# A minibinder for ribosomal protein bL9

The target is large ribosomal subunit protein bL9 from Candidatus Vogelbacteria, possibly a single domain of it.

Target sequence: MKVVLMQDVAKLGKKYEEKEVAAGYARNFLLPRGKAVMPGIMPEAKLTNLREKHLAGFSKQKEALKLAIEALPTKSISLMAKANEEGHLFAGVGKGDIAEALKAQYNLDVDLELIHLGKALKTTGIHEVEIGEGSKVEVIIEAES

Starting binder sequence: HRSPEEEEEIRRFIQFIIQVIIQAIQYIEQNGANEKPIKKLLRQIVELAKKGTLEGIEEAKKLVEELIAIINQ

Folding the sequences together gives this model.
């Protein structure tokens, strides 16, 4: 069953993408919750325009972010987290924590979709995280006393 | 090495530069004009800011004033 996503859906696709999905998944989960619509509900010209605006918005944000990170003399952020004696975090550091630190330390607003983190960071130390398109920032996690 | 006051001044200016970059890119996307001169100034500002020196920051401040004048026309 083909659907058009109205939001990003983890492991399925991005907003405004057309996807083939199991009919039960669409009828019982995606469509009732407004996470997708059936193709043809929206005029194709409108959908194409929405996709272009959405992509242009991310392209603009990626360009600004690349310049902003390049302007930093030291490309790093520091976080404190609770850890055991071996440096294992009790709660992982995720995209939200990284975005909050970028805002706090550099007054830089970063959309969570532009923070490329597959799994939460679970240890103290230095972690390299890609932000935007090819920009890398060191996330320094220190143990909270 | 720099004093704590000098490092704080550099850090505050870097935070300000980040907002200038964001607003300049937004201006280009909304207006579609002055893209080449704005991007040239942004490149120069970024090269000066990333040095992390007071000298670079003082030079960058002059370019920021020029950029702001273009945006506010």
């Amino acid at each position: 069953m083909k659907v058009v996503l109205m939001q990003d859906v983890a492991k399925l696709g991005k907003k405004y993408e057309e996807k083939e999905v199991a009919a039960g998944y669409a009828r019982n989960f995606l469509l009732p919750r407004g996470k997708a619509v059936m193709p043809g509900i929206m005029p194709e010209a409108k959908l194409t325009n929405l996709r272009e605006k959405h992509l242009a918005g991310f392209s603009k944000q990626k360009e600004a972010l690349k310049l902003a990170i390049e302007a930093l003399p030291t490309k790093s952020i520091s976080l404190m987290a609770k850890a055991n004696e071996e440096g294992h975090l009790f709660a992982g550091v995720g995209k939200g924590d990284i975005a909050e630190a970028l805002k706090a330390q550099y007054n830089l607003d970063v959309d969570l979709e532009l923070i490329h983190l597959g799994k939460a960071l679970k240890t103290t130390g230095i972690h390299e995280v890609e932000i935007g398109e090819g920009s890398k920032v060191e996330v320094i996690i220190e143990a909270e006393s | 090495h720099r004093s704590p006051e000098e490092e704080e001044e550099i850090r505050r200016f870097i935070q300000f530069i980040i907002q200038v970059i964001i607003q300049a890119i937004q201006y280009i996307e909304q207006n579609g004009a002055n893209e080449k001169p704005i991007k040239k100034l942004l490149r120069q500002i970024v090269e000066l800011a990333k040095k992390g020196t007071l000298e670079g920051i003082e030079e960058a401040k002059k370019l920021v004033e020029e950029l702001i004048a273009i945006i506010n026309q």

All structures and binding effects described here are computed estimates that await experimental testing.

1. The binder mutations Ile25→Met, Val46→Ala and Leu48→Asn leave predicted affinity about unchanged. On the binder's first helix, Met25 keeps contact with target Glu63 and Ala64 but loses Lys60. On its second helix, the shorter Ala46 still meets target Glu70 and Ala71 but no longer reaches Leu67, while position 48 has no steady target contact in either form. Binder Glu35 gains a salt bridge to target Lys60 and binder Arg43 loses one to target Glu70, so gains and losses may cancel. The starting design remains the baseline.

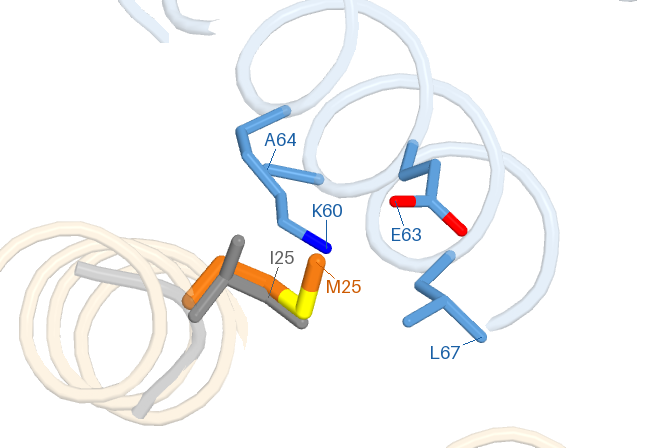
Ile25→Met near target Lys60, Glu63, Ala64 and Leu67, with the old side chain gray, the new one orange and target residues blue. Only one of the repeated predictions is pictured each time, with dashes for its possible hydrogen bonds; some don't hold up in repeat predictions, and the text doesn't count them.

2. With Arg11→Met, Gln15→Arg and Glu29→Val, all in the first helix, the binder is predicted to bind more tightly. Met11 lies against target Tyr106, a contact Arg11 lacked, and its flexible nonpolar chain suits an aromatic face. Arg15 preserves the hydrogen bond to the backbone of target Gln105 and the contact with Tyr106. Val29 still meets target Lys60 but removes a negative charge beside target Glu63, and binder Glu35 pairs with Lys60. Added packing and reduced repulsion are both plausible causes. This variant becomes the baseline.

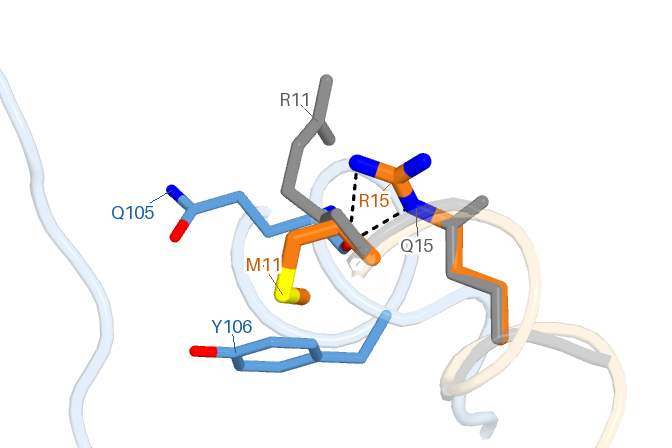
Gln15→Arg and Arg11→Met beside target Gln105 and Tyr106.

3. Ile18→Phe, Ile25→Leu and Gly52→Met are predicted to destabilize the complex severely. In the baseline, Ile18 nestles among target Ala68, Tyr106 and Leu108, Ile25 meets target Lys60 and Ala64, and the loop residue Gly52 grazes target Pro73. The variant cannot be placed reliably on the target, so its contacts are unknown. A rigid ring may fit poorly where Ile18 sat, though either other mutation could contribute.

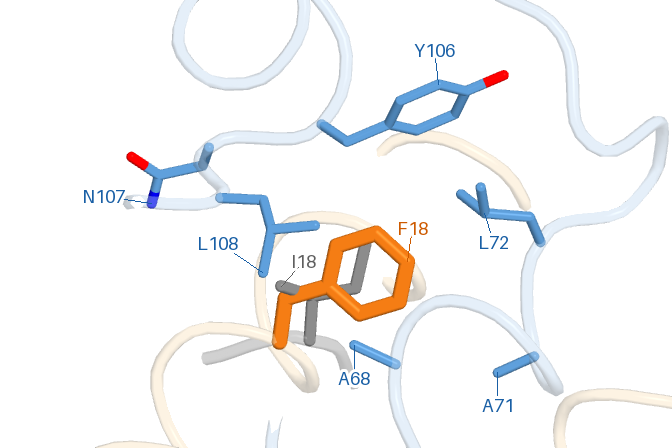
Ile18→Phe among target Ala68, Ala71, Leu72, Tyr106, Asn107 and Leu108.

4. Predicted affinity decreases sharply with Leu42→Lys, Arg43→Tyr and Val46→Ile in the second helix. Leu42 and Val46 had covered target Leu67, and Arg43 had formed a salt bridge with target Glu70. No dependable binding mode emerges. Placing a charged lysine against a leucine is a likely cost, but the group also removes an ion pair and adds bulk at position 46.

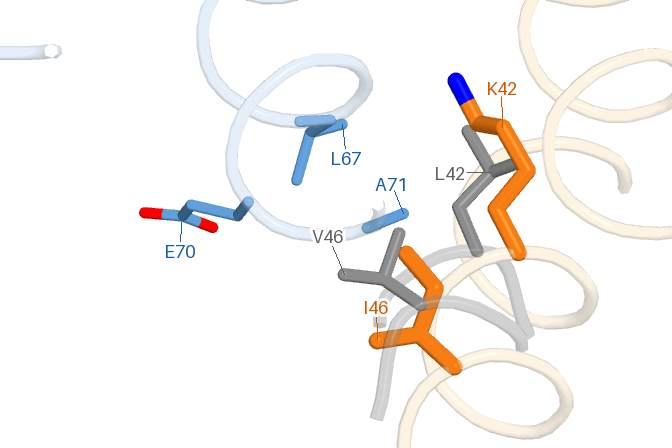
Val46→Ile and Leu42→Lys near target Leu67, Glu70 and Ala71.

5. The variant carrying Arg15→Gln, Ile18→Leu and Ile21→Phe ranks far lower. Its position on the target is uncertain. Glutamine at 15 made the same contacts as arginine in the starting design, which directs suspicion toward the isoleucines. Leucine branches differently from Ile18, and phenylalanine is larger than Ile21, which rested on target Ala64 and Leu67. Shape may matter here as well as hydrophobicity.

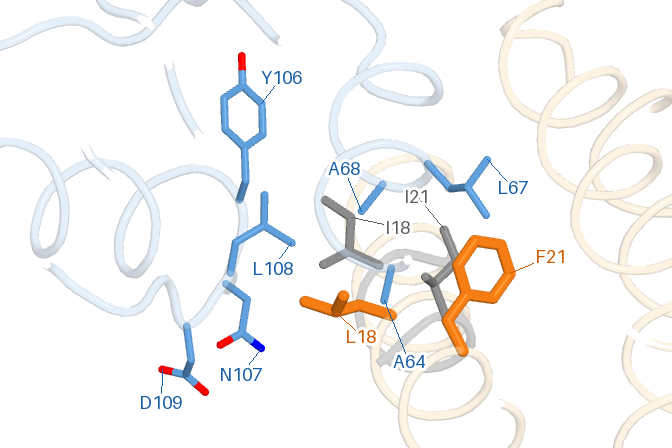
Ile18→Leu and Ile21→Phe with target Ala64, Leu67, Ala68 and Tyr106 through Asp109.

6. Arg43→Lys, Lys50→Arg and Gly52→Asp are predicted to impair binding greatly. Although positions 43 and 50 stay positive, both lose their salt bridges to target Glu70: Lys43 has no steady partner and Arg50 only brushes the glutamate. Asp52, like the glycine, skims target Pro73. The lost bridges need not explain the drop, since variant 1 gave up that of Arg43 with no net penalty. Replacing glycine might also strain the binder's loop.

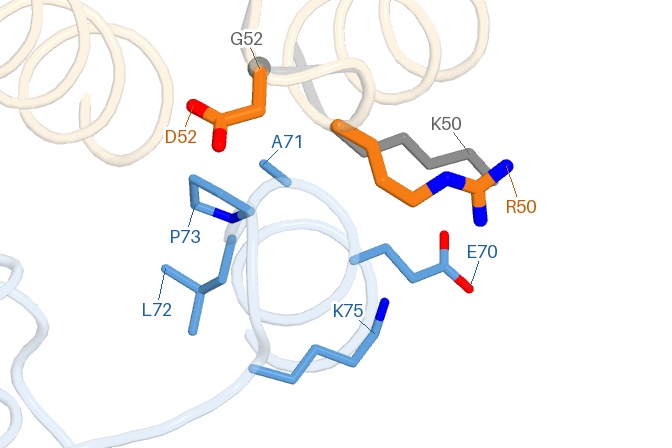
Lys50→Arg and Gly52→Asp beside target Glu70 through Pro73 and Lys75.

7. Combining Ile17→Val, Val29→Gln and Leu42→Lys gives a binder predicted to bind much more weakly. Ile17 had only slight contact with target Ala71, Val29 leaned on target Lys60, and Leu42 on target Leu67. The new arrangement is unresolved. Lys42 recurs from variant 4, consistent with a need for a nonpolar partner for Leu67, though it is not tested alone.

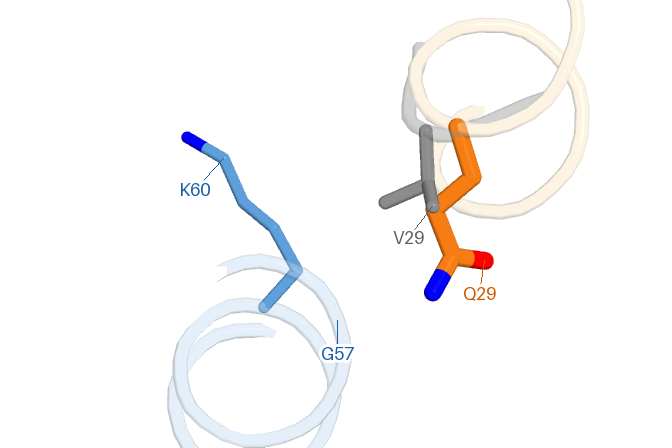
Val29→Gln near target Gly57 and Lys60, with the variant laid onto the baseline's pose.

8. Ile17→Glu, Lys50→Arg and Gly52→Arg bring a large decrease in predicted affinity. Charges replace residues at the fringe of target Ala71 and Pro73, and the lysine that paired with target Glu70 is exchanged. With no trustworthy model of the complex, contacts cannot explain the result. Ile17 may mainly support the binder's own fold, a role glutamate would fill badly.

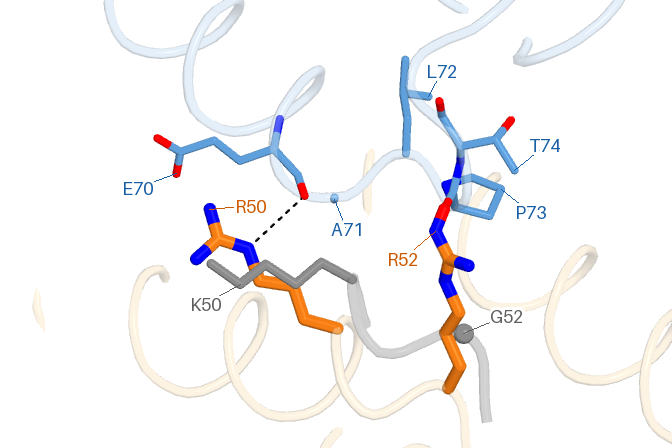
Lys50→Arg and Gly52→Arg alongside target Glu70 through Thr74.

9. The set Ile14→Leu, Ile18→Val and Lys50→Arg is predicted to destabilize the complex strongly. Each exchange is chemically conservative, yet the binder finds no well-defined placement. Ile14 had rested on target Pro73, and valine would leave part of Ile18's hydrophobic site unfilled. Arg50 also appears in variants 6 and 8, so the isoleucine mutations cannot be singled out.

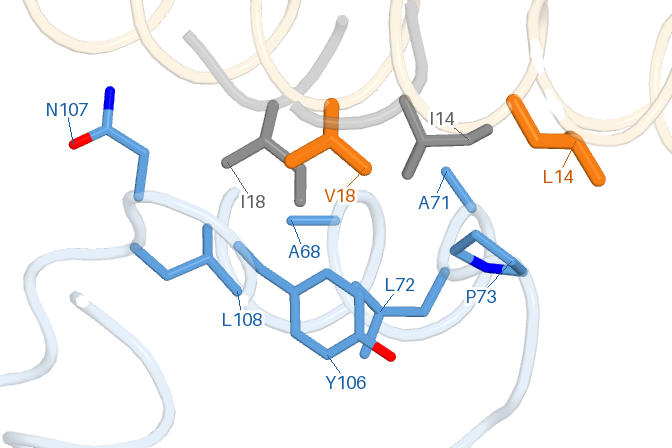
Ile18→Val and Ile14→Leu near target Ala68, Ala71 through Pro73 and Tyr106 through Leu108.

10. With Glu5→Ala, Lys39→Leu and Lys50→Ala, the variant ranks about level with the baseline. Position 5 makes no steady target contact. Leu39 gives up a salt bridge to target Glu63 but also ends a repulsion with target Lys60. Ala50 loses the bridge to target Glu70 while staying against Ala71, with which it forms a backbone-to-backbone hydrogen bond. These ion pairs appear replaceable, perhaps because water competes for exposed charges. Variant 2 remains the baseline.

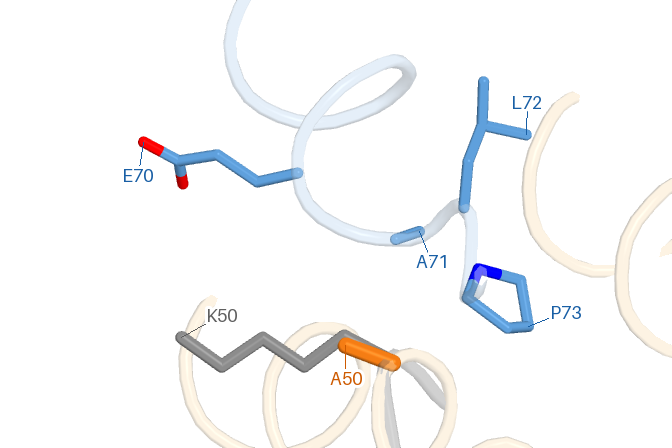
Lys50→Ala beside target Glu70, Ala71, Leu72 and Pro73.

11. Met11→Glu, Arg15→Met and Ile18→Trp are predicted to impair binding severely. All three original residues touched target Tyr106, and Arg15 also bonded to the backbone of target Gln105. No reliable complex is obtained. The group sets a charge by the aromatic ring, removes a side-chain hydrogen-bond donor and greatly enlarges position 18, and any of these could be costly.

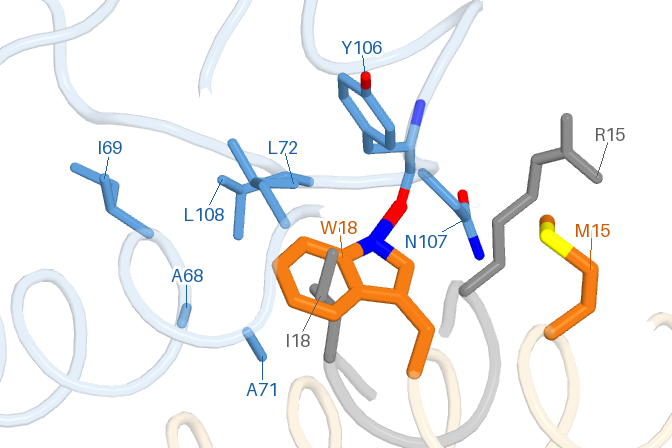
Ile18→Trp and Arg15→Met near target Ala68, Ile69, Ala71, Leu72 and Tyr106 through Leu108.

12. Arg15→Tyr, Ile21→Phe and Val46→Met rank far below the baseline. The variant's docking is too uncertain to interpret. Ile21 and Val46 had approached target Leu67 from different binder helices, and enlarging both might hold the binder away from the target helix. Tyrosine may also be unable to reproduce Arg15's bond to target Gln105.

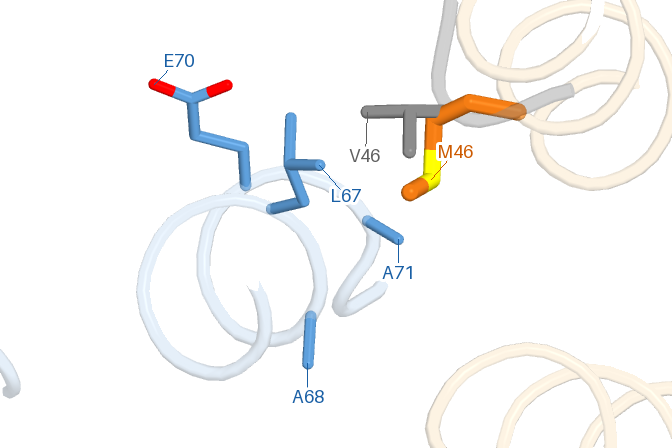
Val46→Met against target Leu67, Ala68, Glu70 and Ala71.

13. After Met11→Val, Glu35→Ile and Val46→Lys, the binder is predicted to bind far more weakly. A clear binding mode is again absent. Valine has less reach toward target Tyr106, and isoleucine cannot keep Glu35's salt bridge to target Lys60. Lys46 could in principle pair with target Glu70, but it puts a long, charged chain where valine fitted against target Leu67 and Ala71.

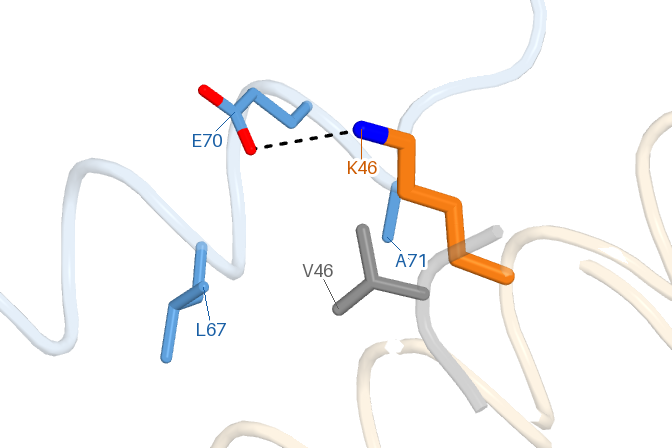
Val46→Lys near target Leu67, Glu70 and Ala71.

14. Predicted affinity decreases steeply for Ile14→Met, Leu42→Met and Arg43→Ser. The original residues engaged target Pro73, Leu67 and Glu70, respectively, and what replaces those contacts cannot be determined. Serine removes a charge and favors helices less than arginine does. The methionines stay nonpolar, but may not reproduce the fit of branched side chains.

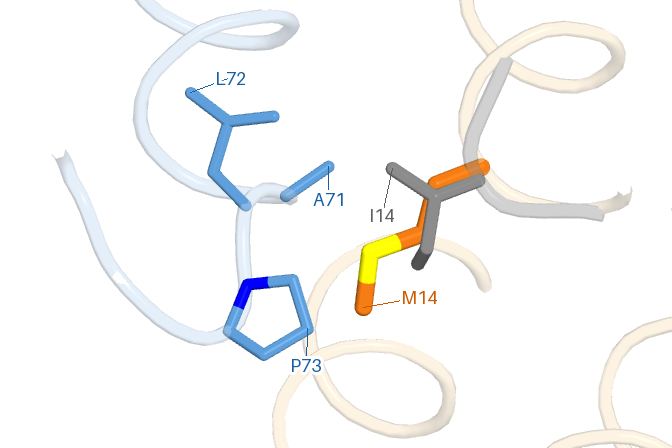
Ile14→Met near target Ala71, Leu72 and Pro73, with the variant laid onto the baseline's pose.

15. Arg15→Glu, Ile17→Thr and Ile22→Ser are predicted to destabilize the complex substantially. The binder has no convincing placement. Glutamate cannot donate Arg15's hydrogen bond to the backbone of target Gln105. Ile17 and Ile22 touched the target only lightly, the latter at Ala64 and Leu108, but threonine and serine are weaker helix formers and may unsettle the first helix.

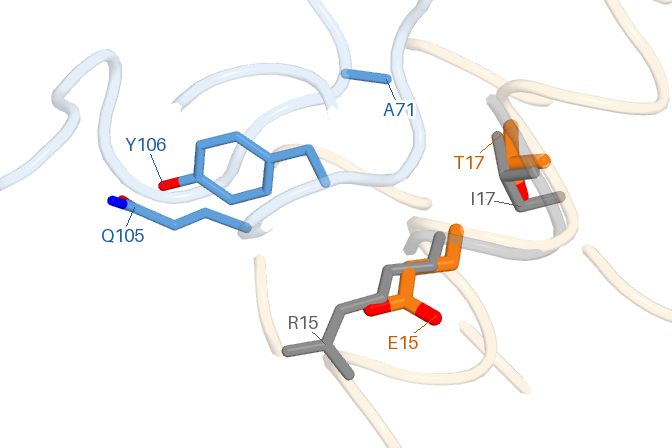
Arg15→Glu and Ile17→Thr with target Ala71, Gln105 and Tyr106.

16. The variant with Gln19→Tyr, Ile21→Met and Gly52→Leu ranks much lower. Gln19 had hydrogen-bonded to the backbone of target Asn107, and Ile21 had fitted against target Ala64 and Leu67. The new contacts cannot be read with confidence. Earlier replacements at 21 and 52 also accompanied large losses, so either position could be responsible, as could the missing amide.

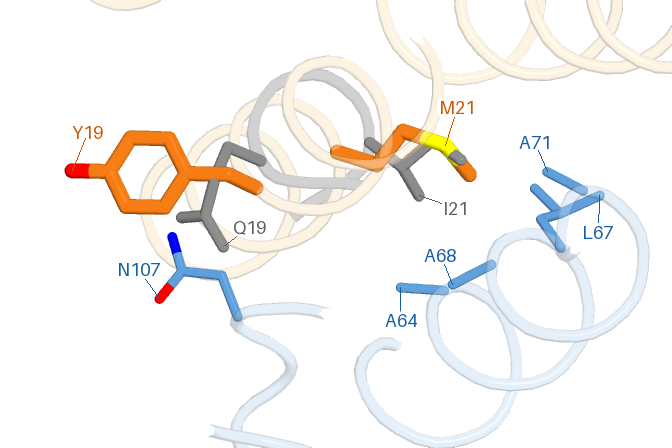
Ile21→Met and Gln19→Tyr near target Ala64, Leu67, Ala68, Ala71 and Asn107.

17. Ile22→Gln, Ile25→Met and Lys50→Ala are predicted to improve binding. Where Ile22 made only glancing contact, Gln22 lies against target Leu108 and hydrogen-bonds to the backbone of Asn107 and Asp109, although binder Gln19 loses its backbone bond to Asn107. A long side chain ending in an amide suits such a loop edge. Met25 spans target Lys60, Glu63 and Ala64, and Ala50 stays against target Ala71, while both Arg43 and position 50 lose their bridges to target Glu70. Met25 and Ala50 each appeared earlier in neutral variants, making Gln22 the likeliest contributor, though it is not isolated. This variant becomes the baseline.

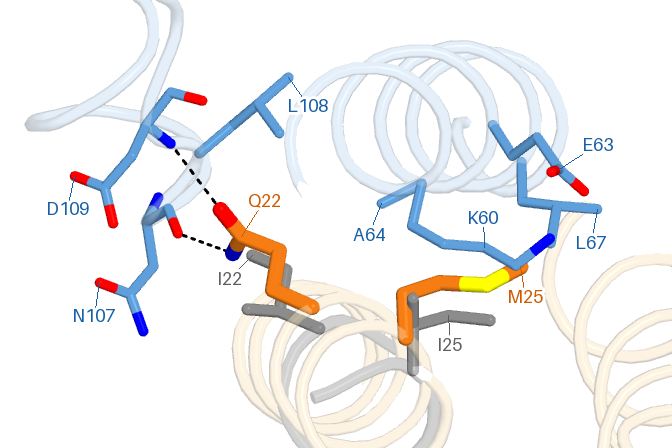
Ile25→Met and Ile22→Gln with target Lys60, Glu63, Ala64, Leu67 and Asn107 through Asp109.

18. Ile28→Val, Val46→Ala and Ala49→Thr make no clear difference to predicted binding. Position 28 stays at the margin of target Lys60. Ala46 retains only target Ala71, but Thr49 settles against that residue too, and binder Arg43 now meets target Leu67, perhaps compensating. Gln22 loses its backbone bond to target Asn107. As in variant 1, a smaller residue at 46 is tolerated. Variant 17 remains the baseline.

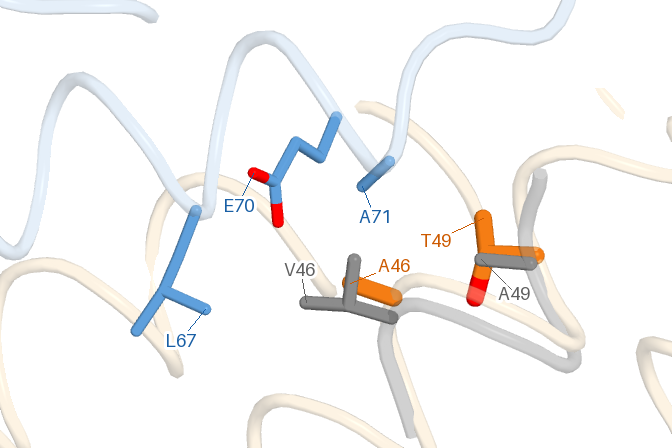
Val46→Ala and Ala49→Thr beside target Leu67, Glu70 and Ala71.

19. Glu35→Arg, Lys39→Leu and Ala50→Leu are predicted to impair binding greatly. Arg35 pairs with target Glu63 in place of Lys60, Leu39 gives up its bridge to Glu63, and Leu50 meets target Glu70 as well as Ala71. Elsewhere, binder Val46 loses target Leu67, Arg15 loses its packing with target Gln105, and Gln22 its backbone bond to target Asn107. Since Leu39 was tolerated in variant 10, the charge reversal at 35 or the added bulk at 50 may be shifting the binder.

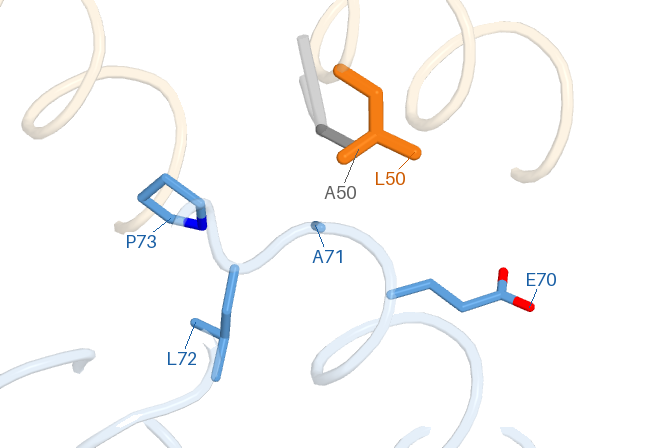
Ala50→Leu beside target Glu70, Ala71, Leu72 and Pro73.

The best design is variant 17, which carries Arg11→Met, Gln15→Arg, Ile22→Gln, Ile25→Met, Glu29→Val and Lys50→Ala. It ranks far higher than the starting design, and its interface is predicted with confidence.

Final binder sequence: HRSPEEEEEIMRFIRFIIQVIQQAMQYIVQNGANEKPIKKLLRQIVELAAKGTLEGIEEAKKLVEELIAIINQ

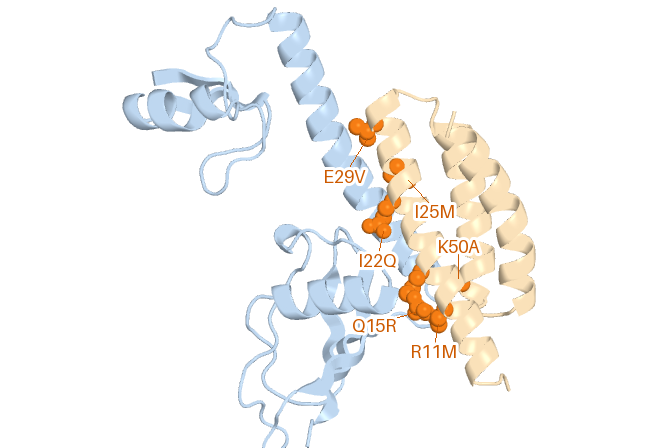
The final complex, with the target pale blue, the binder pale orange and side chains that differ from the start as orange spheres.

The predictions favor a closely fitted nonpolar center, although grouped mutations leave each position's role an inference. Binder Ile18 lies among target Ala68, Leu72 and Leu108, Ile14 meets target Pro73, and Ile21, Leu42 and Val46 surround target Leu67. Every variant altering 14, 18, 21 or 42 ranks far lower, even with similar side chains. Position 46 accepts alanine as well as valine, whereas larger residues appear only in much weaker predicted binders.

Around this center, the favored design places Met11 and Arg15 against target Tyr106, and the amides of Gln19 and Gln22 along the target loop from Asn107 to Asp109. Met25 and Val29 offer uncharged surfaces to target Lys60, which also pairs with binder Glu35. Salt bridges to target Glu70 appear dispensable, and alanine suffices at binder position 50. The predictions argue against aromatic bulk at 18 or 21, charge at 42 or 46, arginine or leucine at 50, and replacing Ile17 or Gly52, despite their slight contact with the target.